Student: The target is a protein kinase domain-containing protein from Malvoideae: MGSKLSTNGDVYSYGIILLEMLTRKRPMNERFKEGLSLRNFVKTAFPDRVVEIIDPILLQESVRRGSAADIHLQCLNSIFEIGLICSTERPSERMNMSNVITKLCSIRDKLLRPTRLRRGI

The starting nanobody, numbered sequentially like the target, is: QVKLQESGGGLVQPGESLTLSCAVSVRVSSVYVMGWYRQAPGKQREMVASINKDGITDYLDSVKGRFTVSRDNTKNTVKLQMNSLKPEDTAIYYCNALLRYRGRVRIYWGQGTQVTVSS

Predicted structure:
Amino acid sequence: MGSKLSTNGDVYSYGIILLEMLTRKRPMNERFKEGLSLRNFVKTAFPDRVVEIIDPILLQESVRRGSAADIHLQCLNSIFEIGLICSTERPSERMNMSNVITKLCSIRDKLLRPTRLRRGI
Amino acid sequence: QVKLQESGGGLVQPGESLTLSCAVSVRVSSVYVMGWYRQAPGKQREMVASINKDGITDYLDSVKGRFTVSRDNTKNTVKLQMNSLKPEDTAIYYCNALLRYRGRVRIYWGQGTQVTVSS
């Protein structure tokens, strides 16, 4: 898999895919014209205003988690950050794919943790 | 201080209807999701219905077709129209909302309102 420096284009593309998935906006969306890109759209909102640009269905899923909603929102914020770092213009400033995979697995594990705290009350 | 204030609970007969209402007590920057949960004695709290600011709704399967959630974004209120009520709908119903207040995004819960459908 593309974990080497020679695969920096793969990391960039993956970063854009993450941002597309989180926002439900394609990088070729008509609103991204005249210097406005999906990445810049996200960067402007990150971190304090990502709830304004995230797919509303993901927000509803966060609320469905009840007491675990804050953890879920934090995980979504972390995925936004990975997407931004992976899609940085300078390839040397990008996260390598091995680190991307490690961080995403950690986030997945947080999301899959049981929300059974309510059952213990 | 943000509070959610529920109203409209009560005692009804099977097959009757109730409308629950919930309002955010103070002016807030944005309300992203509002919804309703219920908890019967000895049971876990369960999501009944939710609605986001774009009007996308979600429902518990057992209430689909009987319950309708709606919201008024200008008044930051959410309503739950409950038709064809059954004894198994008996529970405390809680409003919740994901909203931004003083720069922070958090989930707030109401105190709950009792709905009792006589058996």

Tutor: The structures and binding effects here are all model predictions, and experiments might show something different.

Student: The first round makes V31→I/D58→E in the binder. What happens?

Tutor: Computed binding goes up, and both substitutions carry forward. Binder position 31, in CDR1, makes no steady contact either way. In CDR2, E58 keeps the salt bridge that D58 makes with target R64 and also lies against target Q60. Glutamate's extra reach may help, but the two effects cannot be separated.

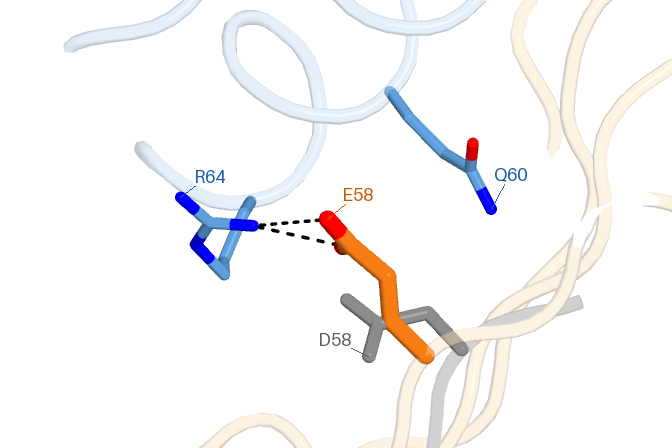
D58→E beside target Q60 and R64, with the old side chain gray, the new one orange and target residues blue. Each close-up shows one of several predicted models, with close polar atoms joined by dashes; the text follows the consensus of the predictions, so the two can differ.

Student: What about Y32→E/S50→T?

Tutor: The pair is strongly disfavored by the calculation, which cannot place the binder reliably. In the best design so far, Y32 in CDR1 rests against target V51, E52 and L59 and hydrogen bonds to E52, while S50 in CDR2 hydrogen bonds to target Q60. Glutamate would replace an aromatic ring with a negative charge beside an acidic residue, though either substitution could be responsible.

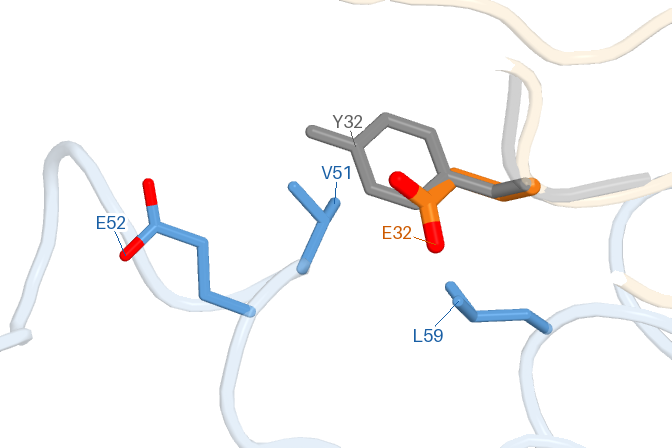
Y32→E with target V51, E52 and L59.

Student: And S50→T by itself?

Tutor: It ranks far worse, again without a dependable binding mode. Threonine retains the hydroxyl that serine offers target Q60, so its added methyl branch, close to the backbone, may be hard to fit. Since this substitution is enough to cause a large drop, the previous round cannot tell us what Y32→E does.

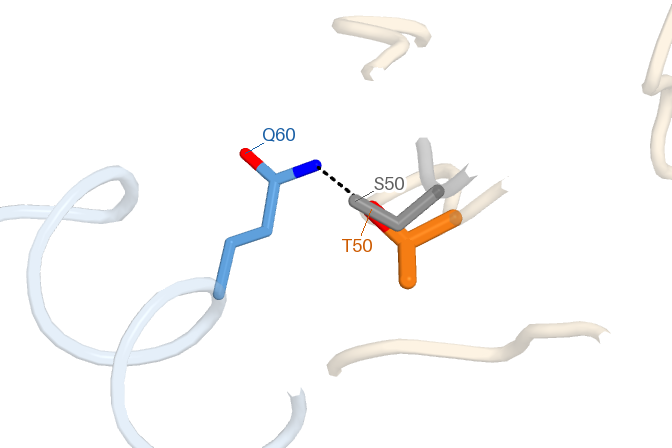
S50→T next to target Q60.

Student: How does V33→I/L98→P fare?

Tutor: It is predicted to bind much worse, and its position on the target becomes uncertain. Binder V33 in CDR1 and L98 in CDR3 both cover target L59 and V63, a hydrophobic patch on a helix, and V33 also meets Q60. Isoleucine might crowd this patch, while proline shortens the side chain and constrains the backbone. Their effects are not separated.

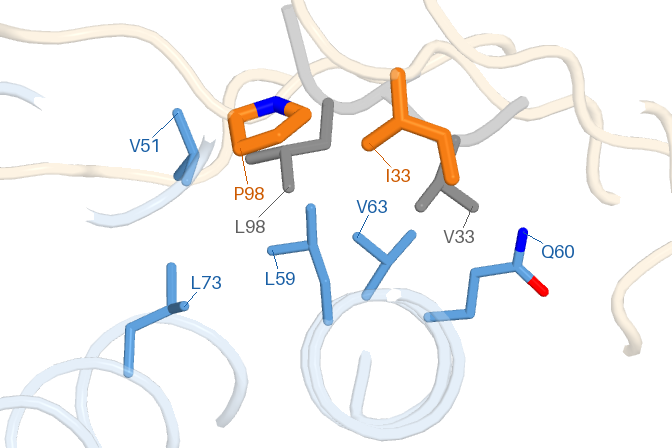
V33→I/L98→P among target V51, L59, Q60, V63 and L73.

Student: What comes of Y32→R/V33→A?

Tutor: Computed binding falls sharply, and no trustworthy complex emerges. Arginine could in principle pair with target E52, but it gives up the ring lying against target V51 and L59. Alanine offers less surface to target L59 and V63. Together they plausibly strip away too much hydrophobic contact.

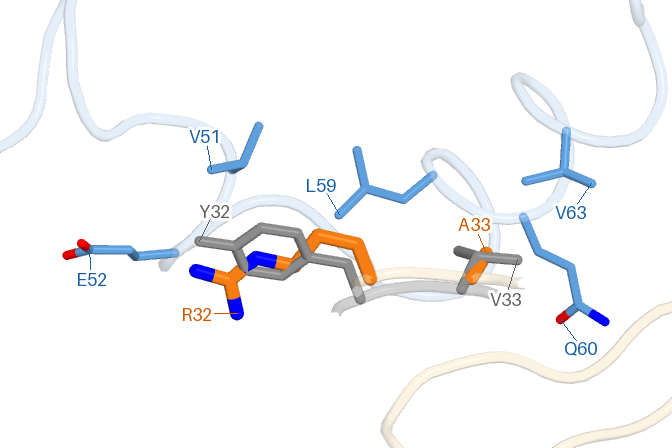
Y32→R/V33→A facing target V51, E52, L59, Q60 and V63.

Student: Next is E58→V/L98→I.

Tutor: The calculation heavily disfavors it and leaves the binder's placement unresolved. Valine cannot form E58's salt bridge with target R64. Isoleucine is as hydrophobic as leucine but branches earlier, which could alter the fit against target L59 and V63. Either or both may matter.

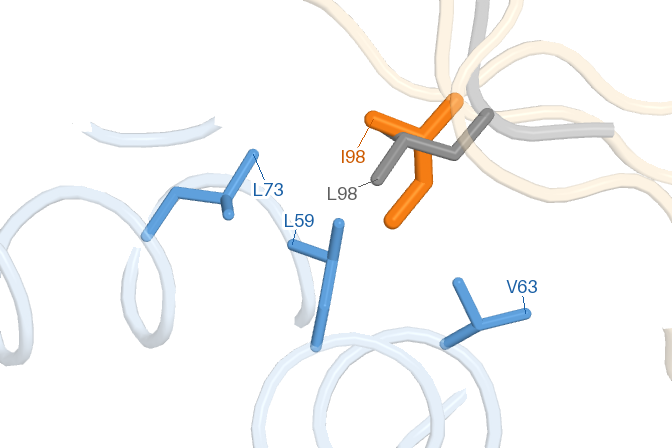
L98→I near target L59, V63 and L73.

Student: What does D54→M do?

Tutor: Computed binding stays about level. Binder D54, in CDR2, only grazes target P56, whereas methionine settles against it. That added contact at the edge of the interface brings no clear gain, so D54 stays.

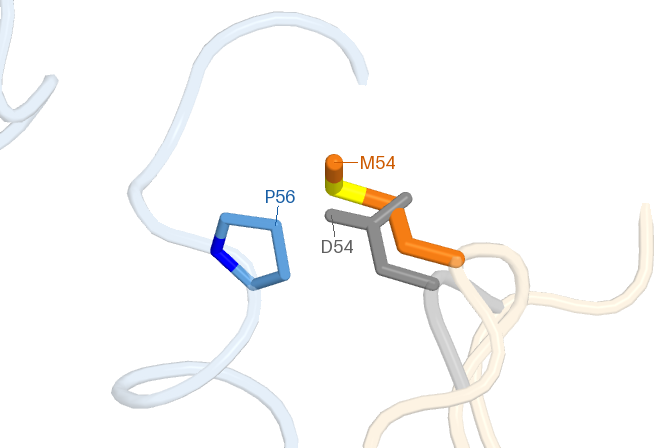
D54→M beside target P56.

Student: And the binder's N52→T?

Tutor: This is predicted to bind better, and it joins the best design so far. In CDR2, N52 lies against target P56 and Q60 and hydrogen bonds to Q60. Threonine keeps both contacts but loses the hydrogen bond. Meanwhile, binder K53 gains a salt bridge with target E52, and binder E58 lies more closely along target R64. The compact side chain may let the loop settle better, outweighing the lost bond.

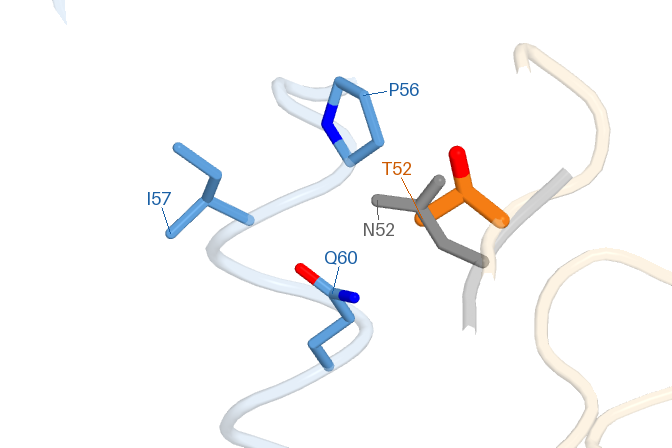
N52→T with target P56, I57 and Q60.

Student: Where does V33→S land?

Tutor: It ranks far below the best design so far, with no reliable arrangement of the two proteins. Serine puts a small polar group where valine covers target L59 and V63. As the only substitution, it gives more direct evidence that this position needs nonpolar bulk.

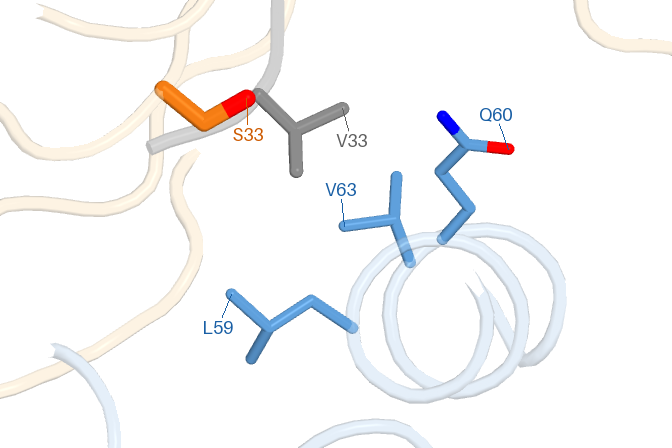
V33→S opposite target L59, Q60 and V63.

Student: How about S30→R/T52→D?

Tutor: Computed binding drops steeply, and the modelled complex is too uncertain to read. Binder S30, in CDR1, hardly reaches target E52, while binder T52 sits against target P56 and Q60. Aspartate would bring a charge into that close contact, which may be costly, but an effect of the bulky arginine cannot be excluded.

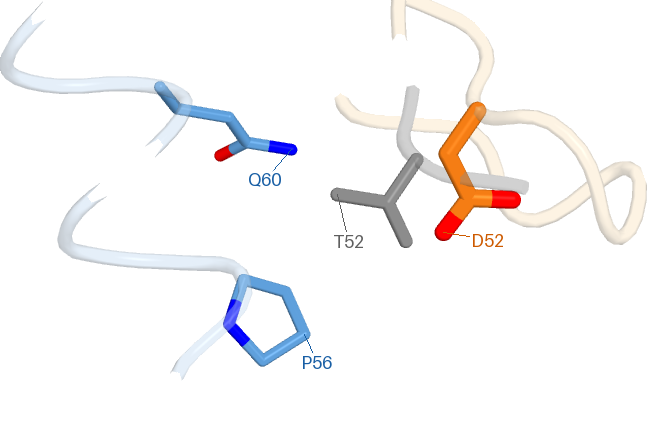
T52→D near target P56 and Q60.

Student: What happens with S50→Q?

Tutor: It is predicted to bind worse. Glutamine hydrogen bonds to the backbone of target Q60 and touches target V63. Elsewhere, though, binder L98 loses contact with target L59, and binder R100 loses its salt bridge with target E52. The longer side chain seems to disturb the wider fit. It does less harm than threonine, so shape probably matters here as well as size.

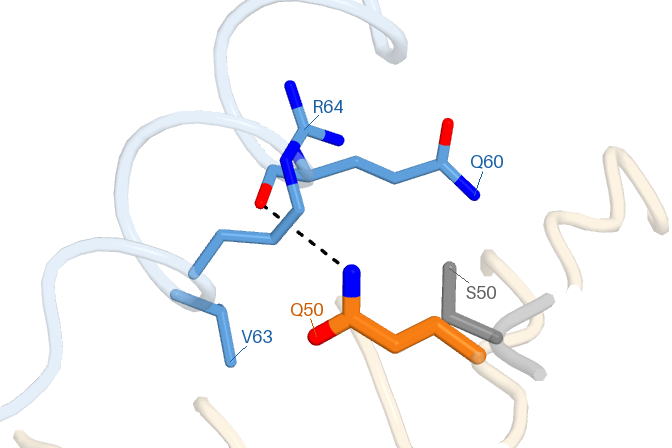
S50→Q with target Q60, V63 and R64.

Student: And I107→L?

Tutor: The calculation favors it, and it carries forward. This CDR3 residue keeps its contact with target V63 and now also reaches G66, in the loop after the helix. Leucine branches farther from the backbone, which may suit the surface left open by glycine. The gain comes despite lost framework contacts: binder M47 leaves target R64, and binder R45 and W109 leave target I121.

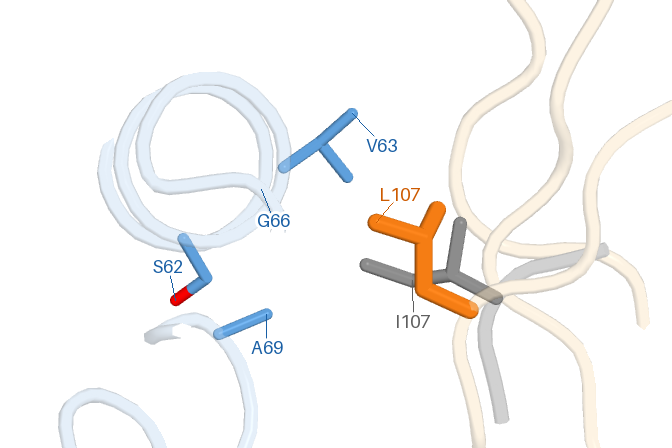
I107→L near target S62, V63, G66 and A69.

Student: What about Y32→I/L107→I?

Tutor: That ranks much worse, and the binder finds no convincing placement. Position 107 returns to isoleucine, which supports a well-defined complex in earlier designs, so suspicion falls mainly on Y32→I, although it is not tested alone. Isoleucine has neither tyrosine's flat ring for target V51 and L59 nor its hydroxyl for target E52.

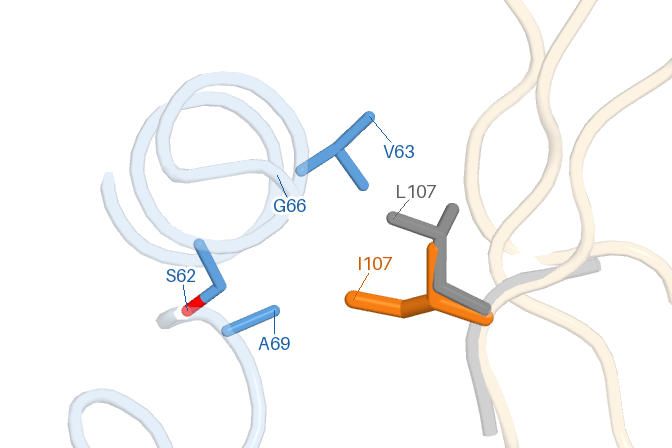
L107→I beside target S62, V63, G66 and A69.

Student: How does Y32→N compare?

Tutor: Computed binding goes down. Asparagine still touches target V51 and L59 and hydrogen bonds to the V51 backbone, but the contact and hydrogen bond with target E52 disappear, as does binder K53's salt bridge to it. Binder Y37 trades its contact with target V63 for a hydrogen bond to the R64 backbone, and binder L98 and V105 reach target L73. These gains apparently do not make up for what tyrosine provides.

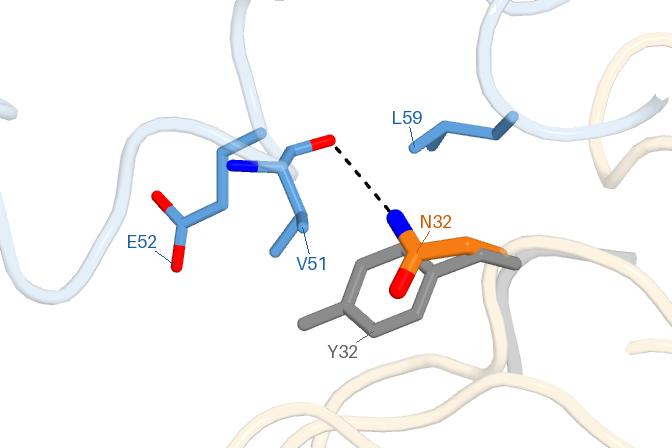
Y32→N with target V51, E52 and L59.

Student: What is the effect of D54→T?

Tutor: The ranking is essentially unchanged, and D54 is retained. Threonine, like aspartate, only brushes target P56. Binder K53 loses its salt bridge with target E52 at no clear cost, which suggests that this bridge is not decisive by itself.

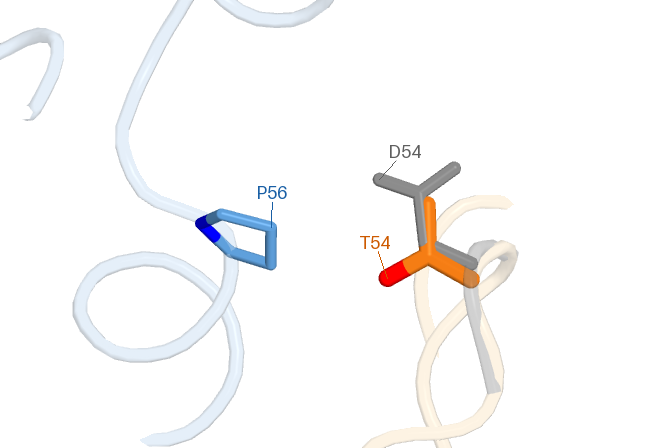
D54→T next to target P56.

Student: And S50→L/L98→W?

Tutor: The pair is predicted to bind far worse, and the binder shifts on the target. Tryptophan spreads across target V51, L59, S62, V63, A69 and L73, but L50 loses serine's hydrogen bond and scarcely meets target L59 and Q60. Binder Y32 gains contact with target D48 and R49 while losing its hydrogen bond to E52, and binder V33 moves from target L59 and V63 to V51. The added bulk seems to displace the existing fit, though neither substitution can be blamed alone.

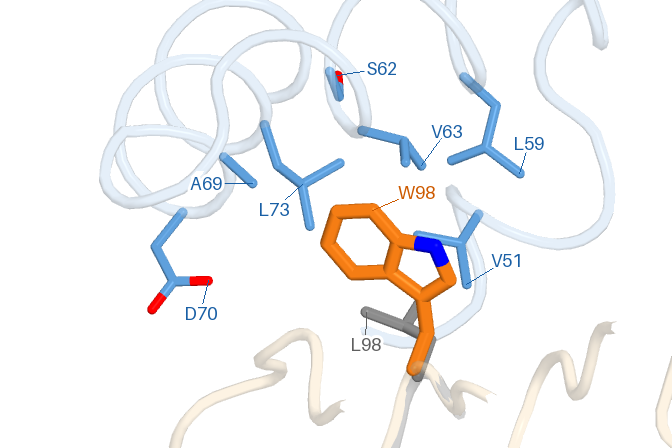
L98→W with target V51, L59, S62, V63, A69, D70 and L73, the old binder laid onto the new pose.

Student: What does D54→L give?

Tutor: It ranks worse and is not kept. Leucine makes only glancing contact with target P56, and binder K53's salt bridge to target E52 is lost. Threonine shows the same pattern without a penalty, so the contacts do not explain this drop.

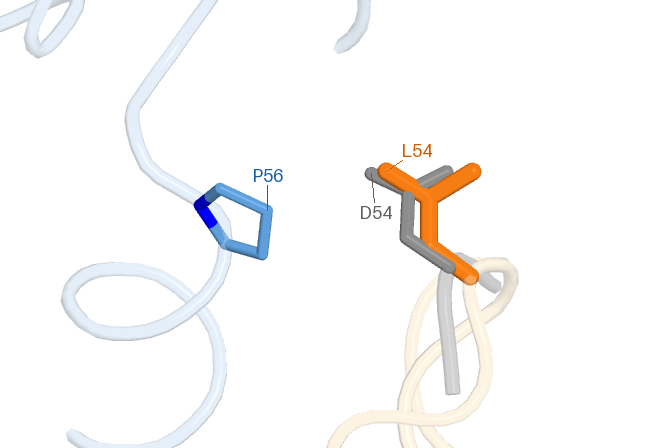
D54→L beside target P56.

Student: Which design comes out best overall?

Tutor: The one carrying V31→I/N52→T/D58→E/I107→L. It is predicted to bind far better than the starting nanobody, with a confidently modelled interface.

Its sequence is: QVKLQESGGGLVQPGESLTLSCAVSVRVSSIYVMGWYRQAPGKQREMVASITKDGITEYLDSVKGRFTVSRDNTKNTVKLQMNSLKPEDTAIYYCNALLRYRGRVRLYWGQGTQVTVSS

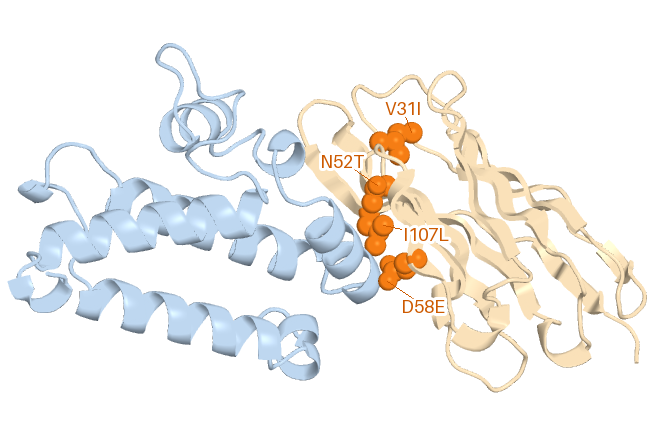
The whole final complex, with the target pale blue, the binder pale orange and side chains that differ from the start as orange spheres.

Student: So what does this target want from a binder?

Tutor: The predictions favor closely fitted nonpolar side chains over target V51, L59 and V63. On the binder, that means V33 and L98 against target L59 and V63, and leucine at 107 reaching target V63 and G66. Binder Y32 combines a ring for the hydrophobic surface with a hydrogen bond to target E52, and every design that replaces it ranks worse.

Around target Q60, the favored binder residues are small: serine at 50 for its hydrogen bond, and threonine at 52, which also meets target P56. An acidic residue at binder 58 pairs with target R64, with glutamate favored in combination with I31. Binder position 54 tolerates methionine or threonine, but nothing tried there improves computed binding.

The calculations argue against a small polar residue at binder 33, against threonine or glutamine at 50, and against adding bulk at 50 and 98 together. Extra contacts are not favored when they come at the expense of the fit around target E52, L59 and V63.